Substitutions in an antibody Fv directed at a DUF2283 domain-containing protein

The target was a DUF2283 domain-containing protein from a Dehalococcoidia bacterium.

Target sequence: MKLEYDRKADAIYIYLSDAPYSYGRDLDKERRIDYAEDDTPIGVELLCVSEGLITDGLPNRAEIEQALSDRGIKIFA

Starting Fv, numbered sequentially along each chain: VH: EVQLVESGGGLVQPGGSLRLSCAASGFTISTNEMHWVRQAPGKGLEWVAYIYARVSYTSYADSVKGRFTISADTSKNTAYLQMNSLRAEDTAVYYCARQKLSELSPGGDPLTTGMDYWGQGTLVTVSS VL: DIQMTQSPSSLSASVGDRVTITCRASQSISNALAWYQQKPGKAPKLLIYSASSLQSGVPSRFSGSRSGTDFTLTISSLQPEDFATYYCQQDYSETDTFGQGTKVEIK

Structure prediction before any mutation:
């Protein structure tokens, strides 16, 4: 699972699929899910990373949590 | 092919305004950092600002903060630099540049990136 | 702000020489340093990123290294096309900072 980080923006992008981007939807101010045209989740945008992340409602949640943990990123329960 | 083309430079009086454009092709600007870097005649490089449009994040050098605004129009794949209250010391060639995001690896040091593609530059002259 | 002190400001060298250019950061920046080459009238070209990683298409005679807050660009055997100005750049802090540049001239 590929994770990209902008340290200055305090933001992570998580890649879920190589399918082309079509649209995105916000779960809230800090979390967005991007989708392909067929509604396949292709990526997740997470903000305020240094304060800790909330993974509730994310696609592929268990895999995302493992990837974040493997990289030492704080997750709230 | 990745290309960046700046435009909008010219001669302007002190206190005036200009808007620079950076038209990008061969990649999507919203998924990259877009930077403005300037170089005064005979001088070194000075970073000006960057935007990470995916998350609406901007950052500015202290020398331009409050006077310049970086923005992006993702439908046109174009970044902008709105320059207000221009001063003689803003005279420079202005480059736009792309920088990829850093990849996070498990247990390893974070890799950083650099500005791997640059435009040709556009000259801004601030003079009476 | 993080200051990048680049040395020397200029140097003269012959084709085939080993050339080293140093940047010192005013505080720790981890590996968040890049090296650029610029020729007159041209945009800068990325050589090295992440302190020591060679950019695609850049000749292997270019290398970068780090010791604490000291960063070094080395050209192992200077070629005629390497006469240019070189800049280091940090992107660790909220504001990026370039060194003042090093001009490499023909001896």
């Amino acid at each position: 699972m590929k994770l990209e980080y902008d340290r200055k923006a305090d933001a992570i992008y998580i890649y879920l699929s190589d399918a082309p981007y079509s649209y995105g939807r916000d779960l809230d101010k800090e979390r967005r899910i991007d989708y392909a045209e067929d509604d396949t989740p292709i990526g997740v945008e997470l903000l305020c990373v240094s304060e800790g992340l909330i993974t509730d409602g994310l696609p592929n949640r268990a895999e995302i949590e493992q990837a974040l943990s493997d990289r030492g990123i704080k997750i709230f329960a | 092919e990745v290309q960046l083309v700046e435009s909008g430079g010219g001669l302007v009086q002190p206190g005036g305004s200009l808007r620079l454009s950076c038209a990008a092709s061969g990649f999507t600007i919203s998924t990259n950092e877009m930077h403005w870097v300037r170089q005064a005649p005979g001088k070194g490089l000075e970073w000006v600002a960057y935007i990470y449009a995916r998350v609406s994040y901007t950052s500015y050098a202290d020398s331009v903060k409050g006077r310049f605004t970086i923005s992006a129009d993702t439908s046109k794949n174009t970044a902008y630099l709105q320059m207000n209250s221009l001063r003689a010391e803003d005279t420079a060639v202005y480059y736009c540049a792309r920088q990829k995001l850093s990849e996070l690896s498990p247990g390893g040091d974070p890799l950083t990136t650099g500005m791997d593609y640059w435009g040709q530059g556009t000259l801004v002259t601030v003079s009476s | 702000d993080i200051q990048m002190t680049q040395s020397p400001s200029s140097l003269s060298a012959s084709v085939g020489d080993r050339v080293t250019i140093t940047c010192r950061a005013s505080q720790s920046i981890s590996n968040a340093l890049a090296w650029y080459q610029q020729k007159p009238g041209k945009a800068p070209k990325l050589l090295i990123y992440s302190a020591s990683s060679l950019q695609s298409g850049v000749p292997s005679r270019f290398s970068g290294s780090r010791s604490g807050t000291d960063f070094t660009l080395t050209i192992s055997s200077l070629q005629p096309e390497d006469f240019a100005t070189y800049y280091c750049q940090q992107d660790y802090s909220e504001t990026d900072t370039f060194g003042q540049g090093t001009k490499v001239e023909i001896k």

All structures and binding outcomes described here were predicted in silico, and none was measured.

The first round tested heavy Pro110Val in CDR-H3, where the proline had no stable contact with the target. With this substitution, the Fv was predicted to grip the target better, and it became the reference, the design on which further substitutions were made and against which they were judged. The valine lay against target Tyr5, which heavy Leu104 ceased to touch. Its branched hydrocarbon side chain probably offered the aromatic ring a favorable nonpolar surface.

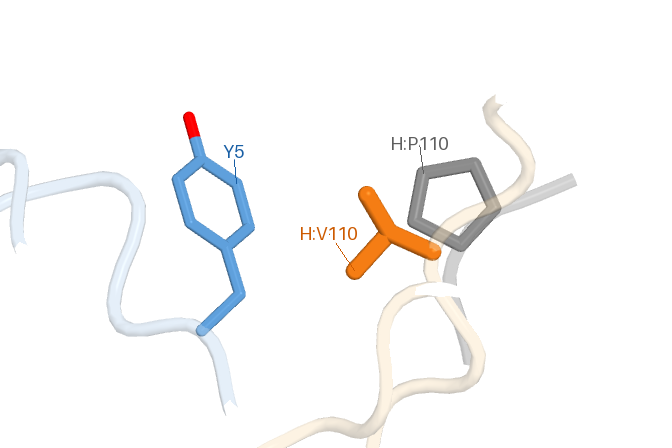
Heavy Pro110Val beside target Tyr5, with the old side chain in gray, the new one in orange and the target in blue. In every panel, a dashed line is a polar contact in that particular model; the text counts only contacts that most of the models share.

Round two introduced heavy Ser102Ala, at a residue joined to target Tyr5 by a hydrogen bond between the two backbones. The variant was predicted to bind better and was kept as the reference. Alanine made the same bond, which needs no side-chain hydroxyl, so the contacts did not explain the gain.

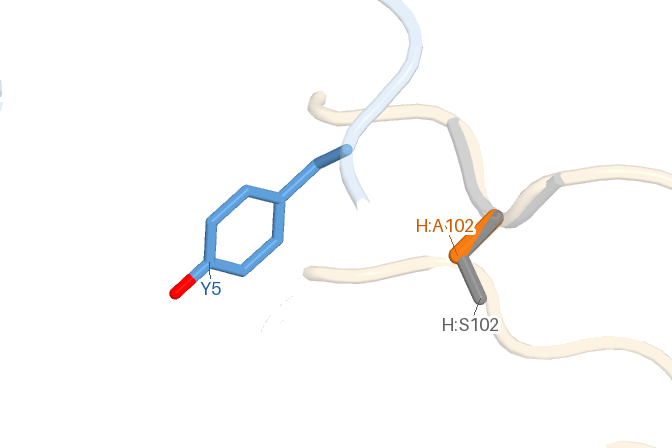
Heavy Ser102Ala and target Tyr5.

Round three combined heavy Ser56Gly, Tyr57Ser and Leu101Val. In CDR-H2, heavy Ser56 had no lasting contact, while heavy Tyr57 rested on target Lys8 and Ala9 and hydrogen-bonded to the lysine's backbone. Heavy Leu101 lay against target Glu4 and Asp6. The computed verdict was beneficial, and all three substitutions entered the reference. Heavy Gly56 made no steady contact, Ser57 retained only target Ala9, and Val101 kept the leucine's partners. Heavy Tyr50 gained target Asp6 and heavy Leu104 gained target Leu3 and Tyr5, while heavy Glu103 drew back from target Lys2. Smaller side chains may have let the loops settle closer, although no substitution could be credited alone.

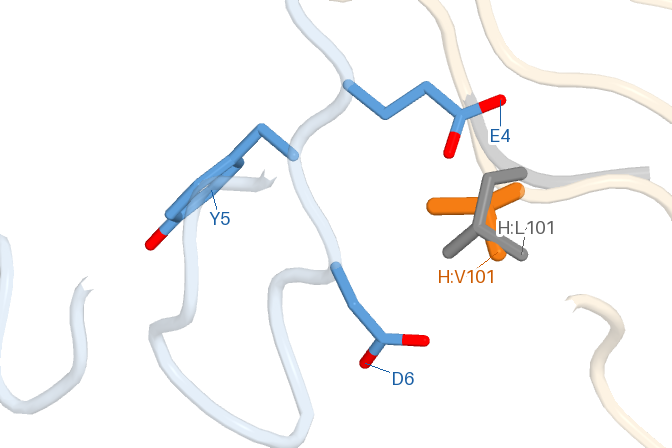
Heavy Leu101Val with target Glu4, Tyr5 and Asp6.

In round four, heavy Ser105Leu replaced a serine that only grazed target Arg71. With leucine there, the modelled grip was weaker, and the reference stood. The leucine likewise only brushed the arginine, so its larger surface found little to cover. Heavy Leu104 lost target Leu3 as heavy Glu103 regained target Lys2, suggesting a small shift of the loop, but the cause remained uncertain.

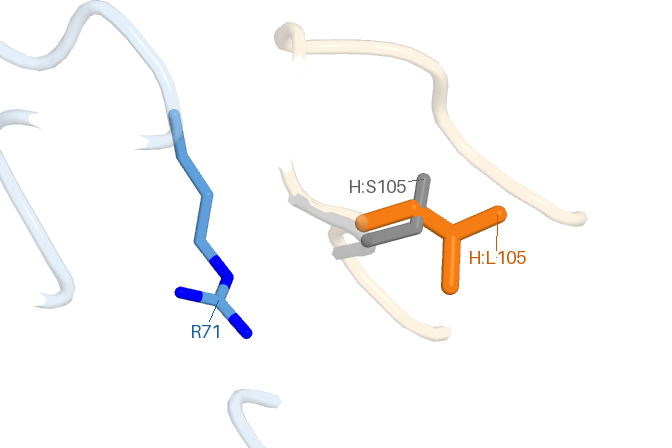
Heavy Ser105Leu and target Arg71.

Round five brought together heavy Val101Leu, Ala102Gly and Ser105Asp with light Glu94Ser. The valine had touched target Glu4 and Asp6, and the alanine had bonded to the backbone of target Tyr5. The serine and glutamate had only skimmed target Arg71 and Lys8, respectively. The variant was predicted to bind far worse and was dropped. The new residues kept these contacts, but heavy Arg54 lost a salt bridge to target Glu4, heavy Tyr50 its packing against target Asp6, and heavy Leu104 its contact with target Ile12. A flexible glycine may have loosened the stretch of CDR-H3 that paired with the target strand, though its effect was not isolated.

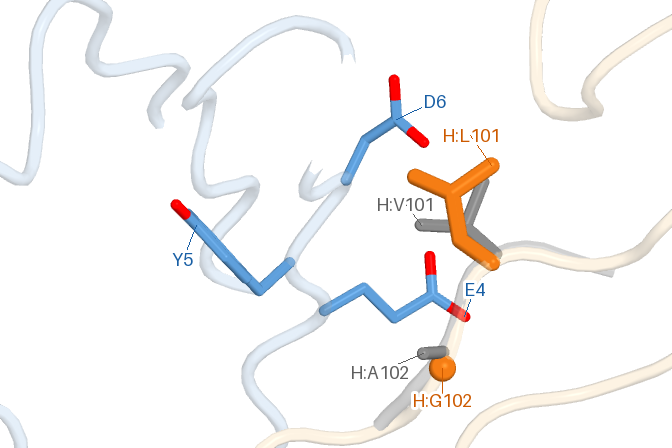
Heavy Val101Leu and Ala102Gly with target Glu4, Tyr5 and Asp6.

Round six tested heavy Arg54Gln and Ser105Thr with light Ser93Thr. Besides its salt bridge to target Glu4, the arginine had lain against target Tyr13 and hydrogen-bonded to target Tyr15. The heavy and light serines had marginal contact with target Arg71 and Lys8, respectively. The prediction was strongly detrimental, leaving the reference unchanged. Glutamine kept target Tyr13 and made a backbone hydrogen bond to target Arg32, but lost both polar links of the arginine. The threonines stayed peripheral, while heavy Val55 lost target Leu47 and heavy Leu104 lost target Leu3 and Ile12. Removing a positive charge opposite a glutamate was a plausible contributor.

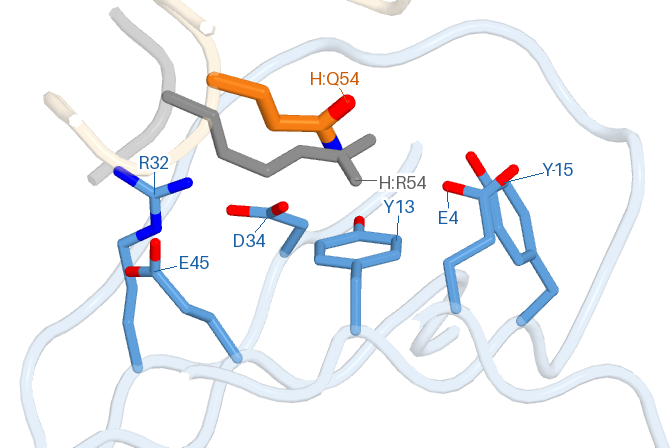
Heavy Arg54Gln among target Glu4, Tyr13, Tyr15, Arg32, Asp34 and Glu45.

Round seven combined heavy Ser30Arg and Ser105Leu with light Ser93Gly and Glu94Gln. Heavy Ser30, in CDR-H1, had no steady partner, heavy Ser105 grazed target Arg71, and both CDR-L3 residues grazed target Lys8. With these substitutions, the Fv was expected to hold the target better, and it became the reference. Heavy Arg30 reached target Tyr21, and light Gly93 made a backbone hydrogen bond to target Lys8, while heavy Leu105 and light Gln94 remained marginal. Either new contact may have helped, since arginine lies well against aromatic rings and glycine eases backbone adjustment. The leucine, unfavorable alone in round four, may simply have been carried along.

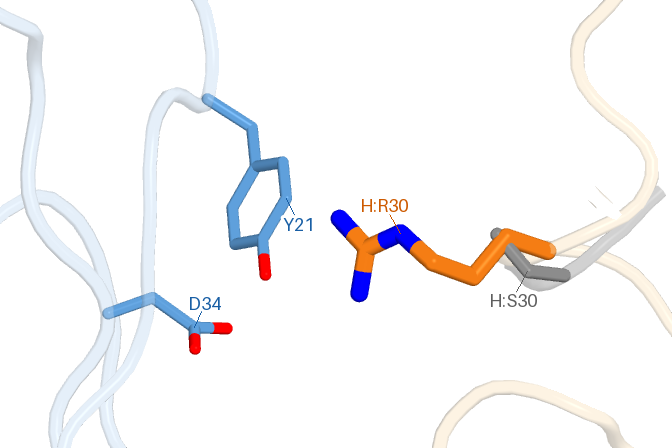
Heavy Ser30Arg with target Tyr21 and Asp34.

In round eight, heavy Ala102Ser restored the original residue at the backbone link to target Tyr5. The variant showed neither gain nor loss in predicted binding, and alanine stayed. The hydrogen bond persisted, although heavy Leu104 lost contact with that tyrosine. The advantage of alanine in round two therefore seemed to depend on the surrounding sequence.

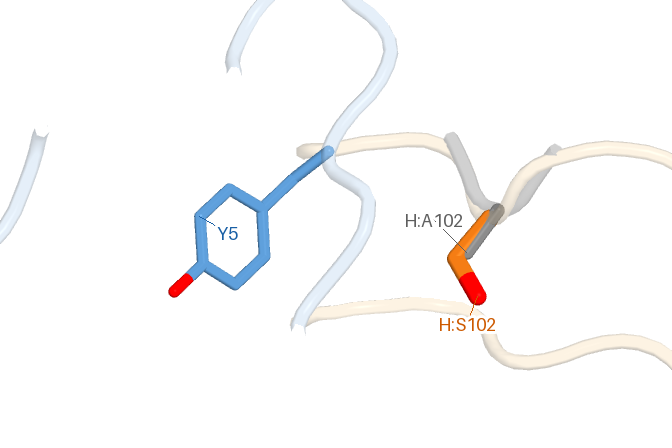
Heavy Ala102Ser and target Tyr5.

Round nine made the heavy-chain substitutions Arg30Val, Glu33Leu, Tyr50Phe and Val101Gly. The arginine had touched target Tyr21, and the glutamate had sat near the like charge of target Asp6. The tyrosine had hydrogen-bonded to that aspartate and lain against it and target Lys8, while the valine had covered target Glu4 and Asp6. The set was computed to be highly detrimental and was discarded. Heavy Val30 now touched target Arg32, heavy Leu33 and Phe50 met target Lys8, and heavy Gly101 scarcely reached the strand. Despite new contacts from heavy Thr28 and Thr31, heavy Arg54 lost target Glu4, Tyr13 and Tyr15. These losses, with those of the tyrosine hydroxyl and valine side chain, probably outweighed any relief of repulsion.

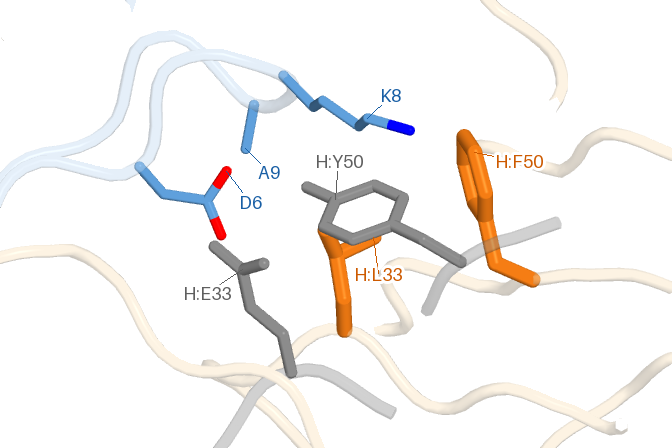
Heavy Tyr50Phe and Glu33Leu with target Asp6, Lys8 and Ala9.

Round ten examined heavy Ala102Tyr, again at the residue paired with the backbone of target Tyr5. With tyrosine, the predicted grip was poorer, and alanine was retained. The backbone bond survived, and heavy Val101 and Glu103 gained target Tyr5 and Lys2, respectively, but heavy Leu104 lost target Ile12. The bulky ring may have nudged the loop enough to draw that leucine partly out of its hydrophobic seat.

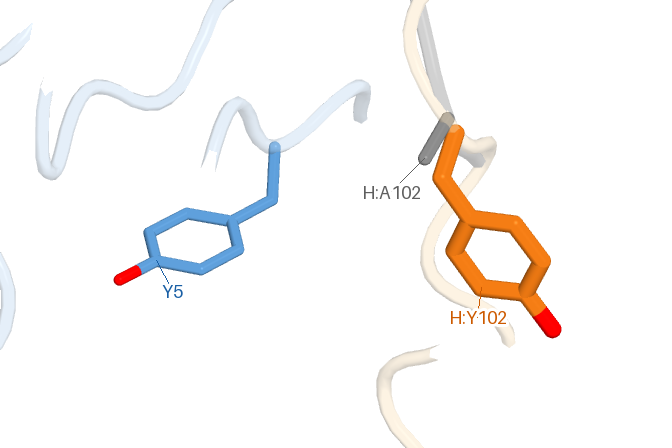
Heavy Ala102Tyr and target Tyr5.

Round eleven joined heavy Arg30Lys, Tyr52Ile and Ser59Asn to light Tyr92Phe. In that order, the old residues had touched target Tyr21, Asp6, Lys8 (faintly) and Arg7. The variant was rejected, its modelled binding being far worse. Heavy Ile52 and light Phe92 kept their partners, but heavy Lys30 hardly reached target Tyr21 and heavy Asn59 had no stable contact. Heavy Val55 lost target Leu47, and heavy Ser57 exchanged target Ala9 for a hydrogen bond to target Asp6. Replacing a flat ring with a branched side chain may have repositioned CDR-H2, although the contacts only partly explained so large a loss.

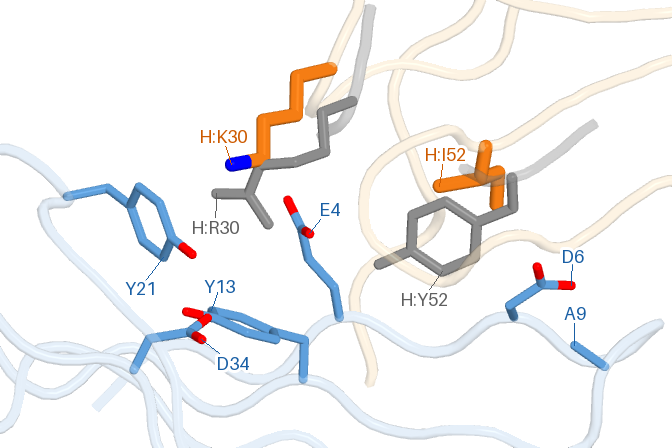
Heavy Tyr52Ile and Arg30Lys with target Glu4, Asp6, Ala9, Tyr13, Tyr21 and Asp34.

Round twelve tested heavy Ser59Tyr with light Asp91Gln and Thr95Asp. The aspartate had formed a salt bridge with target Lys8, which the other two residues only brushed. The computed effect was detrimental, and none was carried forward. Heavy Tyr59 lay against the lysine and bonded to its backbone, light Gln91 made a backbone hydrogen bond to target Arg7, and light Asp95 stayed marginal. Heavy Glu33 gained a salt bridge to target Arg7, while heavy Tyr50 and Val55 lost packing against target Asp6 and Glu45, respectively. The new polar contacts apparently did not compensate for this and for the missing charge pair at the lysine.

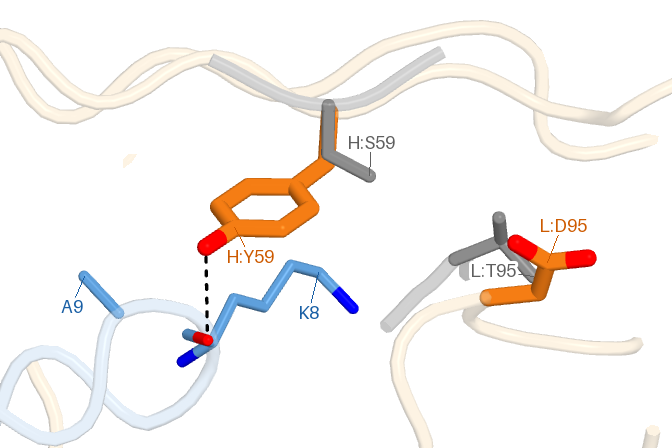
Heavy Ser59Tyr and light Thr95Asp with target Lys8 and Ala9.

Round thirteen comprised heavy Glu33Ile, Tyr52His and Leu105Asn with light Tyr92Ile. Heavy Glu33 had lain near target Asp6 and heavy Tyr52 against it, heavy Leu105 had skimmed target Arg71, and light Tyr92 had rested on target Arg7. With these substitutions, the Fv was predicted to hold less well, so the reference remained. Heavy His52 added a hydrogen bond to target Asp6, heavy Ile33 and Asn105 made only glancing contact, and light Ile92 kept target Arg7. Heavy Arg30 gained a salt bridge to target Asp34, and heavy Val55 traded target Leu47 for Ala11. Much of this looked favorable, and the contacts gave no clear reason for the decline.

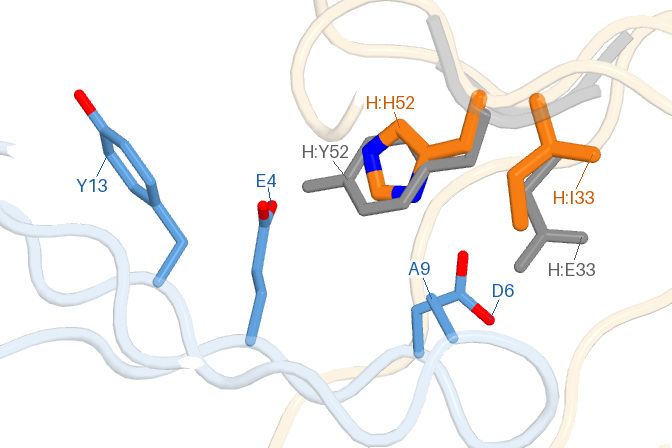
Heavy Tyr52His and Glu33Ile with target Glu4, Asp6, Ala9 and Tyr13.

Round fourteen introduced heavy Val55Asn and Gly108Glu with light Asp96Glu. The valine had sat against target Glu45 and Leu47, the glycine had grazed target Asp70 and Arg71, and the aspartate had formed a salt bridge with target Lys8. The variant was expected to bind much more weakly and was set aside. Light Glu96 preserved the bridge, and heavy Glu108 found no steady partner. Heavy Asn55 left the valine's contacts and hydrogen-bonded to target Asp6, with which heavy Tyr50 lost both its bond and its packing. The polar amide may thus have given up a nonpolar contact while competing with the tyrosine.

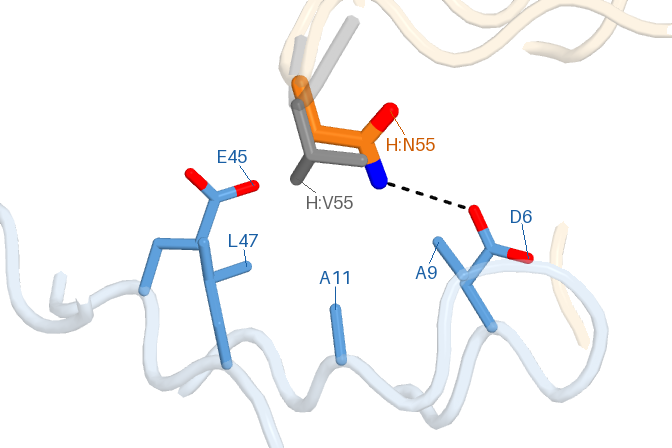
Heavy Val55Asn with target Asp6, Ala9, Ala11, Glu45 and Leu47.

Round fifteen tested heavy Glu103Ile, where the glutamate had lightly touched target Lys2, Leu3 and Glu4. The substitution was inconsequential for predicted binding and was not adopted. Isoleucine settled against target Lys2, a contact that appeared to add little.

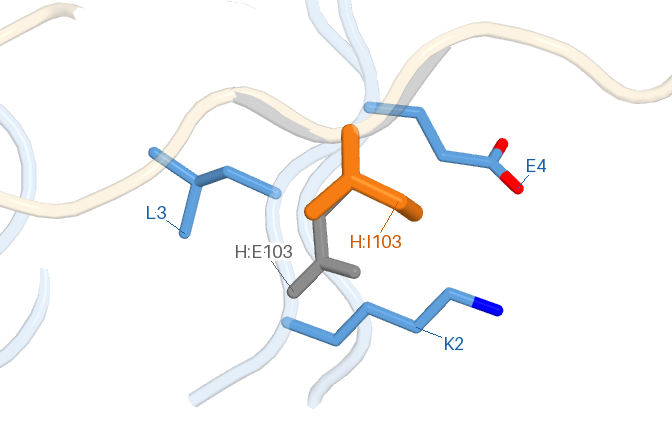
Heavy Glu103Ile with target Lys2, Leu3 and Glu4.

The best design was the reference from round seven, which had a confidently modelled interface and was predicted to bind far better than the starting Fv. It carried heavy Ser30Arg, Ser56Gly, Tyr57Ser, Leu101Val, Ser102Ala, Ser105Leu and Pro110Val, with light Ser93Gly and Glu94Gln.

Final sequence: VH: EVQLVESGGGLVQPGGSLRLSCAASGFTIRTNEMHWVRQAPGKGLEWVAYIYARVGSTSYADSVKGRFTISADTSKNTAYLQMNSLRAEDTAVYYCARQKVAELLPGGDVLTTGMDYWGQGTLVTVSS VL: DIQMTQSPSSLSASVGDRVTITCRASQSISNALAWYQQKPGKAPKLLIYSASSLQSGVPSRFSGSRSGTDFTLTISSLQPEDFATYYCQQDYGQTDTFGQGTKVEIK

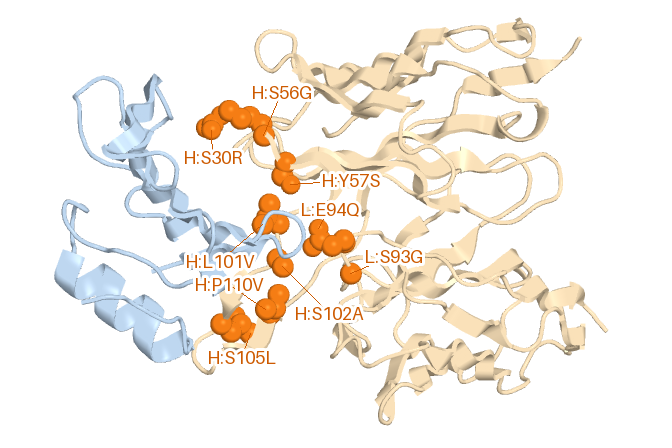
The final complex, with the target in pale blue, the Fv in pale orange and the side chains that differ from the start as orange spheres.

Overall, the predictions favored a CDR-H3 bound backbone to backbone, with heavy positions 102, 104 and 107 meeting target Tyr5, Leu3 and Asp70. Heavy Leu104 provided a hydrophobic anchor among target Leu3, Tyr5, Ile12, Arg71 and Ile73. Single substitutions supported valine over proline at heavy 110 and a small residue, alanine or serine, over tyrosine at heavy 102, whereas heavy 103 accepted either glutamate or isoleucine.

Evidence elsewhere came from combined substitutions and was less certain. It favored arginine at heavy 54 opposite target Glu4, a tyrosine hydroxyl at heavy 50 for target Asp6, and compact nonpolar side chains at heavy 55 and 101. It also supported arginine at heavy 30 against target Tyr21, small residues at heavy 56 and 57, and acidic residues at light 91 and 96, with glycine at light 93, around target Lys8. The predictions disfavored variants that broke the salt bridge to target Glu4, drew heavy Leu104 from target Ile12, or pulled heavy Val55 off target Leu47, even when new polar contacts formed elsewhere.